# An antibody Fv against an M67 family metallopeptidase

An arginine stands on a loop at one end of this binding site, offering both a positive charge and a long flank for other side chains to lie against. It belongs to the target, an M67 family metallopeptidase from Actinomycetota, and the binder is an antibody Fv. All structures and outcomes here come from computation, and none has been tested by experiment.

Target sequence: MEVPVRRDLRRRPRRGRGHARPRGLLVSLNIPAPLARDLVDHAERDFPNECCGMIGGRDGVAEVVYRATNIEASPFMYVIDPREQLRIMDEIDDAGLDLLAIYHSHTRSVAYPSRTDVELAFFPQVHYLIISLAERETPDLRAFRIARTTPPEDGITEVPVVVND

Starting Fv: VH: QVQLVQSGAEVKKPGASVKVSCKASGYTRTWYNMHWVRQAPGQGLEWMGETYFRKGDTTYNEKFKGKATMTRDTSTSTAYMELSSLRSEDTAVYYCTITIFVPLSFEYWGQGTLVTVSS VL: DIVMTQTPLSLSVTPGQPASISCRSSQSVLFLDVVNFLEWYLQKPGQSPKLLIYKASNRGSGVPDRFSGSGSGTDFTLKISRVEAEDVGVYYCFQTLQSPFTFGQGTKLEIK

Computed backbone of the complex, before any changes:
Amino acid sequence: MEVPVRRDLRRRPRRGRGHARPRGLLVSLNIPAPLARDLVDHAERDFPNECCGMIGGRDGVAEVVYRATNIEASPFMYVIDPREQLRIMDEIDDAGLDLLAIYHSHTRSVAYPSRTDVELAFFPQVHYLIISLAERETPDLRAFRIARTTPPEDGITEVPVVVND
Amino acid sequence: QVQLVQSGAEVKKPGASVKVSCKASGYTRTWYNMHWVRQAPGQGLEWMGETYFRKGDTTYNEKFKGKATMTRDTSTSTAYMELSSLRSEDTAVYYCTITIFVPLSFEYWGQGTLVTVSS
Amino acid sequence: DIVMTQTPLSLSVTPGQPASISCRSSQSVLFLDVVNFLEWYLQKPGQSPKLLIYKASNRGSGVPDRFSGSGSGTDFTLKISRVEAEDVGVYYCFQTLQSPFTFGQGTKLEIK
């Protein structure tokens, strides 16, 4: 005789009460408006190919945009020129900044990491900033962390982008 | 090109401590993780933990918490691993290895440091 | 902890013949259905380990094309199409999906 007692507790765990909101600079990527414009201009200049580059900053605040060359010259993926990557990283270090973000554009899709973006995400400690030109008149900027986490299914986390004057 | 040079072999008595160093040279800045891997005599490889060199954040394999302490000195590009309260079971070769942004793989290894613990 | 199990643990091969080593993980090492964080290393006698394969199937720098990796999720294979004398050593699979990162037990390859 089977005892059909159910105590299936696999309902969504209710751990981590919702926090009211993220706190200041620790939970957002802050981009001064001139730099946000620079990012969009770069994406538009390289259209229909994906643009790419790096952002130096500190404490979650962008300070310098370093445009890079996408050596794939492709509307579907990007690879930063390795010599430029090394030079930019040296410049960031010499300026006393951190590597805050790596950015690229999506020319047809929304600003969300693709399979290829995940496969190429080599820097789990930085923000991946995506500029979508899927709607050319209203470019969209979104930022993500792509990292191995526990549990692993939480590996993409969106980080709010705040554009400041 | 990156090179990792470790400190020399050590012979210690049970209860002592040892501090192994790993100096990075070449194009190495601070944008990397230094990992430590041990290999007991005749045994396989075992990952011990890692330190993000720029910030000093360290993640330990739970097995080695309390046994190993990993630190670094950015001014000398040197990572350290200290083993405390040594036992004969701590006799092993200890490797340092590095992950630089791409690929997230151990492409460069130190030569290994043999630590022998004997009475 | 993710346990990595290699088979066989020892392999004796006639030069010029193929070899195959299996690695099975206790949990999937496939990240977000995109990337297998599975690597293969060769440790030659008296040497530090050397990267052969990363992301399950990509050859490391300078690795001959007779080495190939395949598989996804929990089951992975390293193949050597024609074994050469310099291939002697211990082969390890290694996962980097979840801390603590873990090696397989190793497979010792010898020449007959």

Binder residues are marked HC (heavy chain) or LC (light chain) and numbered sequentially along each chain; unmarked residues are the target's. Each step is compared with the parent, the best design so far.

## The two ends of the site

Step 1, HC p.Arg54Tyr + LC p.Phe31Asp, is predicted to weaken binding greatly. In the parent, HC Arg54 of CDR-H2 forms salt bridges with Asp93 and Asp98 and a hydrogen bond to the Leu97 backbone. LC Phe31 of CDR-L1 nestles among Val118, Ile146, Ala147, Gly155 and the loop arginine, Arg148. The variant has no reliable modelled placement, and either the lost charge or the lost ring could be responsible.

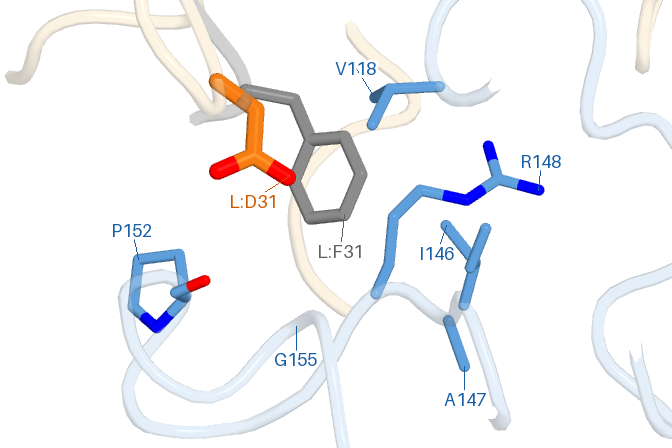
LC p.Phe31Asp laid onto the parent's pose near Val118, Ile146 and Arg148, with the old side chain gray, the new one orange and target residues blue. Here and below, any dashes link polar atoms that lie close in one sampled model; the description keeps to bonds found in a majority of the models.

Step 2 combines HC p.Tyr52Thr + LC p.Asp33Trp + LC p.Phe37Tyr, and the predicted effect is strongly negative. The parent's HC Tyr52 rests on Gln125, LC Asp33 makes a backbone hydrogen bond with Arg115, and LC Phe37 lies against Arg148. With three mutations and no trustworthy pose, the cause cannot be assigned.

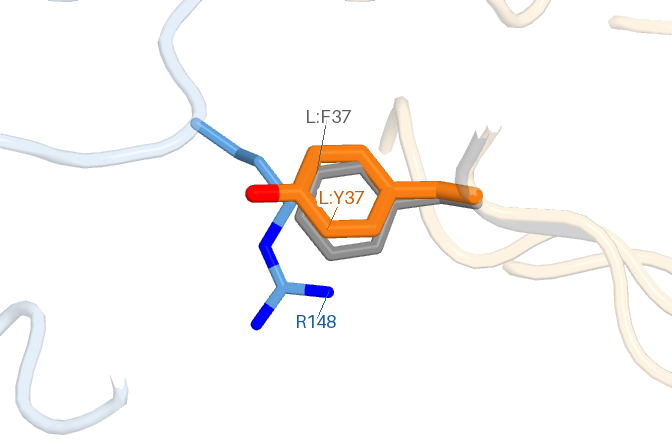
LC p.Phe37Tyr laid onto the parent's pose beside Arg148.

## CDR-H3 beside Phe122

Step 3, HC p.Val102Thr + HC p.Pro103Gln, is predicted to be beneficial. HC Val102 leans on Phe122, whereas the threonine only grazes Phe122 and Gln85, and neither residue at HC 103 holds a steady contact. The contacts do not explain the gain, although removing a proline may let CDR-H3 settle differently. This variant becomes the parent.

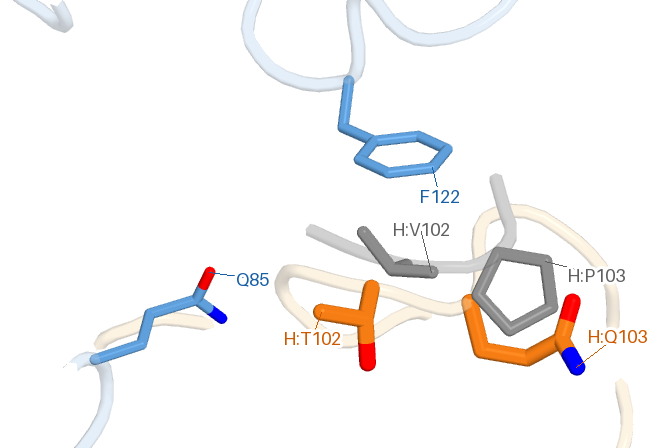
HC p.Val102Thr + HC p.Pro103Gln near Gln85 and Phe122.

## CDR-L1 and CDR-H2

In step 4, LC p.Phe37Asp, computed binding goes down sharply. The ring that lies against Arg148 is gone, and no dependable pose emerges. An aspartate could in principle pair with the arginine, but in this parent there is no evidence that it does.

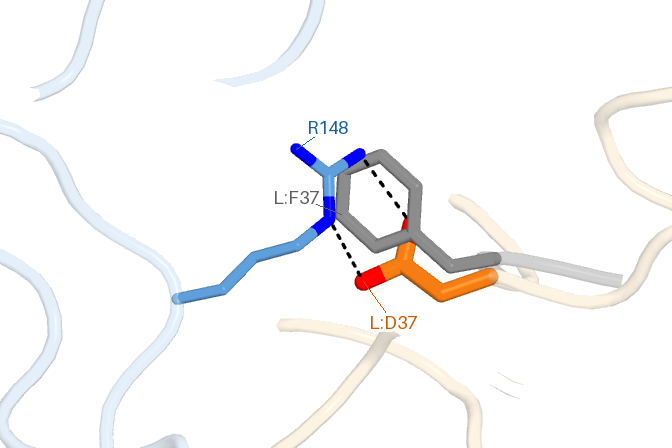
LC p.Phe37Asp beside Arg148.

Step 5, HC p.Arg54Val + LC p.Val35Thr, is predicted to be highly deleterious. Valine cannot reproduce the bonds of HC Arg54 to Asp93, Asp98 and Leu97, while threonine adds a hydroxyl where LC Val35 touches Glu119. The complex cannot be modelled with confidence; the missing arginine is a plausible cause, though it is not isolated here.

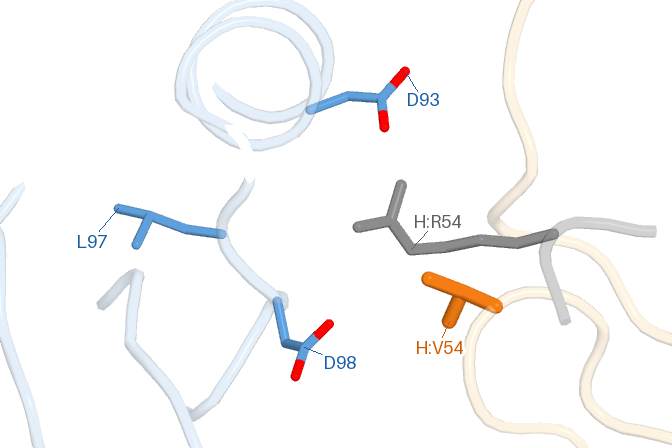
HC p.Arg54Val near Asp93, Leu97 and Asp98.

Step 6 makes LC p.Phe31Thr alone, with a large negative predicted effect. Threonine gives up the ring's pocket and touches Glu119 instead. The Fv shifts, gaining contacts from HC Asp57 to Gln125 and LC Phe37 to Phe122, but LC Leu32 leaves Val118 and Ile156, and LC Asp33 loses its bond to Arg115. The large nonpolar ring appears to hold the surrounding loop in place.

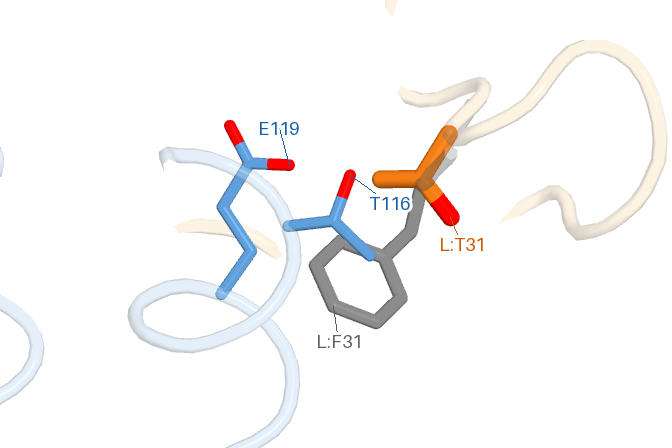
LC p.Phe31Thr near Thr116 and Glu119, with the parent laid onto the new pose.

## CDR-H3 along the helix

Step 7, HC p.Thr102Trp + HC p.Leu104Val, is predicted to be neutral. The tryptophan reaches Leu86 and Met89 on the target's helix, and valine keeps the leucine's contact with Phe122. However, HC Phe101 loses Met89 and LC Leu97 loses Arg148, so gains and losses may cancel. The parent is retained.

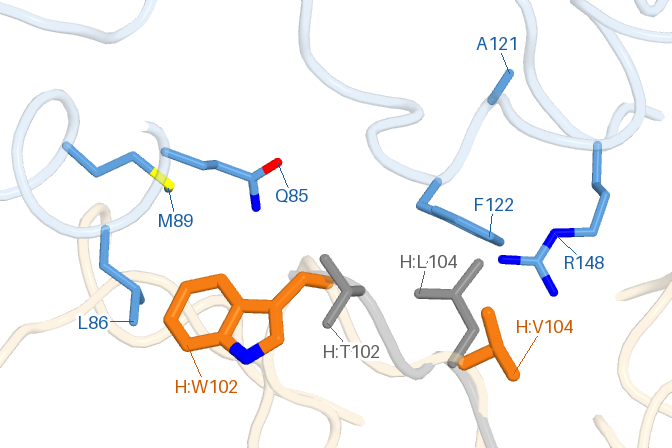
HC p.Thr102Trp + HC p.Leu104Val near Leu86, Met89 and Phe122.

Step 8, HC p.Tyr52Asp + HC p.Phe101Trp + HC p.Phe106Glu, is predicted to strengthen binding. HC Phe101 sits against Gln85, Met89 and Phe123; the tryptophan keeps Phe123 and makes a backbone hydrogen bond with Gln85. HC Asp52 skims Gln125, as the tyrosine does in the parent, and HC Glu106 brushes Pro82, where the phenylalanine has no steady partner.

The Fv also moves. HC Trp31 trades Ile92 for Phe123, HC Thr102 settles on Gln85, and HC Gln103 bonds to the Tyr78 backbone, while HC Arg54 and HC Lys55 lose their salt bridges to Asp98. No single mutation can take the credit, and all three are carried forward.

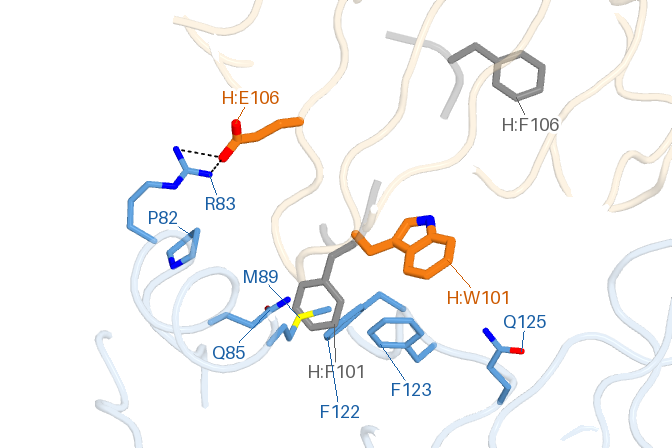
HC p.Phe101Trp + HC p.Phe106Glu near Pro82, Gln85 and Phe123.

With HC p.Trp101Asn in step 9, computed binding is essentially unchanged. Asparagine gives up the Phe123 contact and the Gln85 bond, making only glancing contacts with Gln85, Met89 and Phe122. The large ring thus seems dispensable, though the parent keeps it.

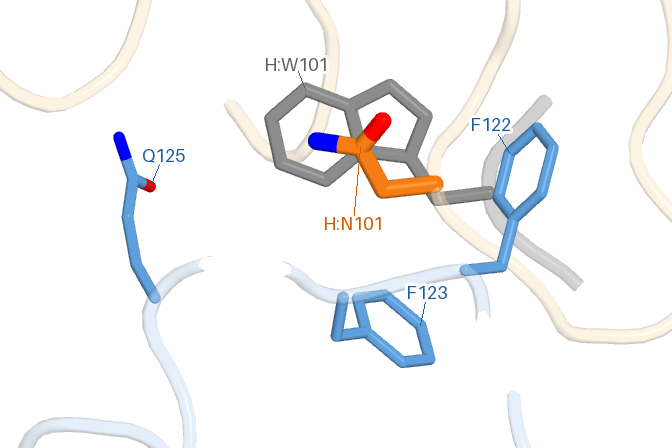
HC p.Trp101Asn near Phe122, Phe123 and Gln125.

## CDR-H2 and the acidic patch

Step 10, HC p.Arg54Leu, is predicted to weaken binding severely. Leucine cannot make the arginine's remaining salt bridge to Asp93, and the model finds no convincing pose. This mutation isolates the position and agrees with the tyrosine and valine variants, suggesting that the acidic patch needs a positive partner.

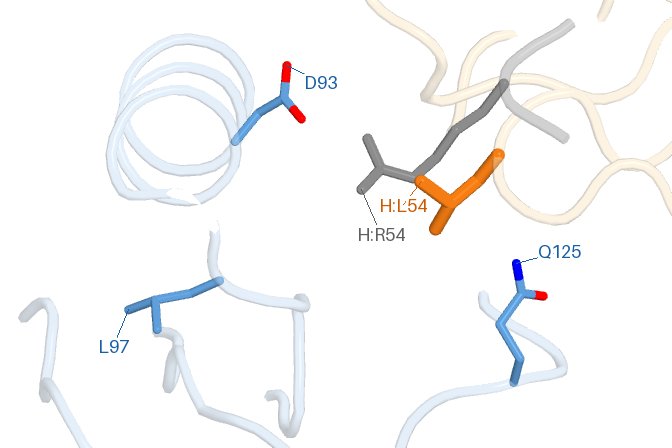
HC p.Arg54Leu near Asp93, Leu97 and Gln125.

For step 11, HC p.Lys55Tyr, the predicted effect is strongly negative. The lysine hydrogen-bonds to Gln125, whereas the tyrosine lies against His19 in a shifted pose, and HC Arg29 loses its salt bridge to Asp94. A flexible, positive side chain probably suits this polar region better than a ring.

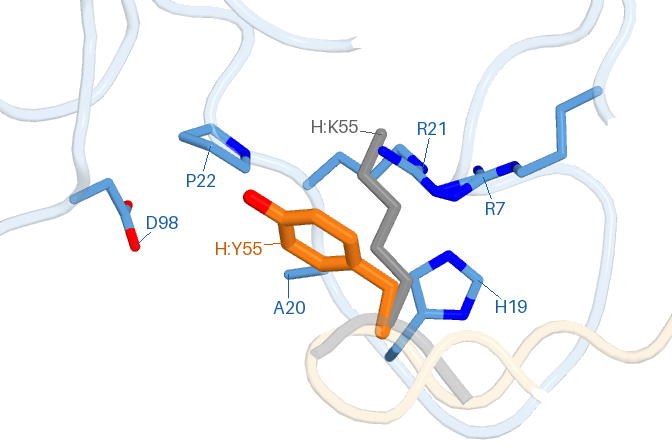
HC p.Lys55Tyr near His19, Arg21 and Asp98, with the parent laid onto the new pose.

Step 12, HC p.Asp57Ser, is predicted to be neutral. Neither side chain has a lasting contact with the target, which probably explains why removing the charge matters little. The aspartate stays.

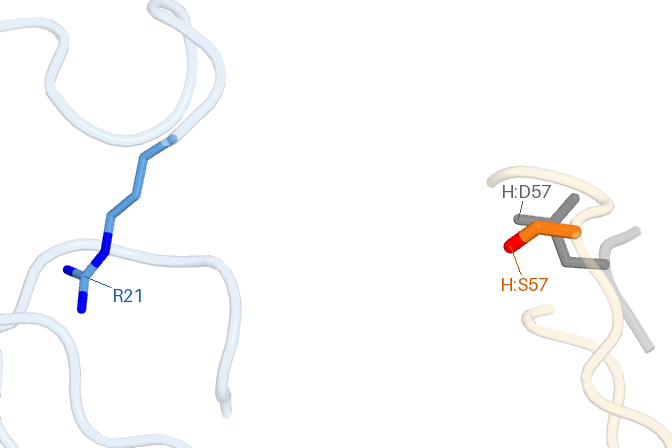
HC p.Asp57Ser near Arg21.

## The nonpolar edges and Arg148

In step 13, HC p.Leu104Met + LC p.Leu32Asn, computed binding goes down. HC Leu104 now rests on Val79 and Pro82, which methionine only skims. LC Leu32 covers Val118, Glu153, Gly155 and Ile156, of which the polar asparagine keeps just Ile156. HC Arg54 regains Asp98 and LC Leu97 meets Pro152, but these gains apparently fail to offset the poorer fit at one or both mutated positions.

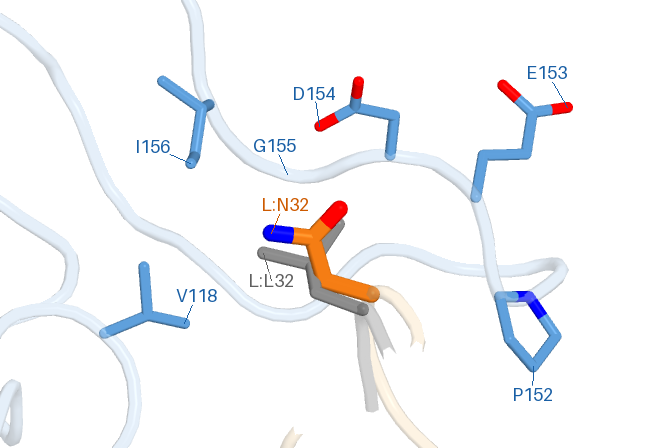
LC p.Leu32Asn near Val118, Gly155 and Ile156.

Step 14, HC p.Leu104Ile, leaves predicted binding about where it is. Isoleucine keeps Pro82 and loses Val79, suggesting that this position tolerates some variation in aliphatic shape. The parent stands.

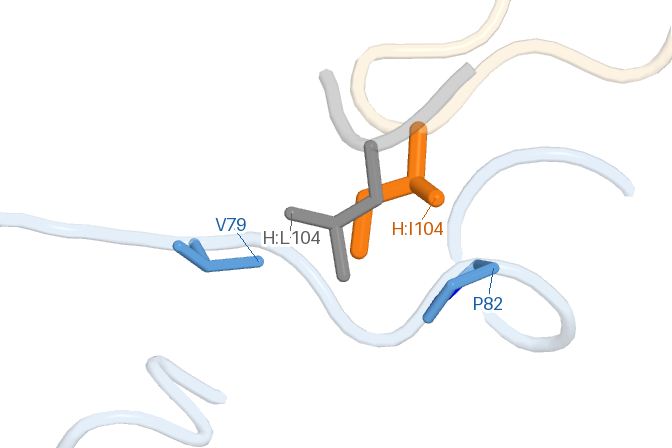
HC p.Leu104Ile beside Val79 and Pro82.

Step 15, LC p.Phe37Asp, is predicted to strengthen binding. A salt bridge to Arg148 replaces the ring's contact with it, and LC Leu97 gains Pro152. The contacts acquired in step 8 with Phe123, Tyr78 and, through HC Thr102, Gln85 are lost. The same mutation is predicted to be highly deleterious in step 4, and the two parents differ only by the heavy-chain mutations of step 8. The accompanying shift may allow the charges to pair. The aspartate is kept.

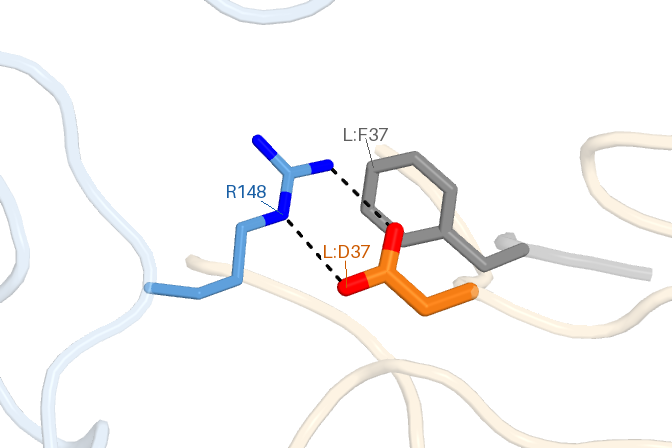
LC p.Phe37Asp beside Arg148.

## The whole interface

The best design is that of step 15, carrying HC p.Tyr52Asp + HC p.Phe101Trp + HC p.Val102Thr + HC p.Pro103Gln + HC p.Phe106Glu + LC p.Phe37Asp. Its interface is modelled with confidence, and its predicted binding is far stronger than that of the starting Fv.

Final Fv: VH: QVQLVQSGAEVKKPGASVKVSCKASGYTRTWYNMHWVRQAPGQGLEWMGETDFRKGDTTYNEKFKGKATMTRDTSTSTAYMELSSLRSEDTAVYYCTITIWTQLSEEYWGQGTLVTVSS VL: DIVMTQTPLSLSVTPGQPASISCRSSQSVLFLDVVNDLEWYLQKPGQSPKLLIYKASNRGSGVPDRFSGSGSGTDFTLKISRVEAEDVGVYYCFQTLQSPFTFGQGTKLEIK

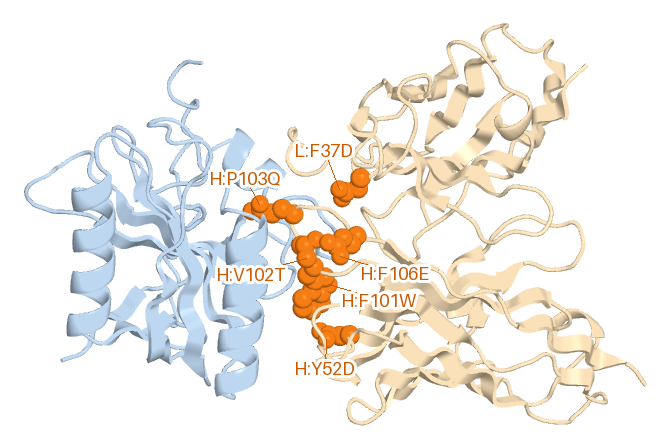
The final complex, with the target pale blue, the binder pale orange and side chains that differ from the start as orange spheres.

The predictions favor a binder anchored at both ends of the site. At one end, HC Arg54 and HC Arg29 supply positive charge to Asp90, Asp93, Asp94 and Asp98, with HC Lys55 bonding to Gln125. At the other, the ring of LC Phe31 fills the pocket by Val118 and Ile146, probably helped by the nonpolar LC Leu32. An aspartate at LC 37 is favored opposite Arg148, but only with the remodelled heavy chain.

Between these anchors, CDR-H3 accepts small or large side chains at HC 101 and HC 102, and leucine or isoleucine at HC 104. The predictions argue against uncharged replacements for HC Arg54, tyrosine at HC 55 and small polar residues at LC 31, and against assuming that a mutation behaves alike in every parent.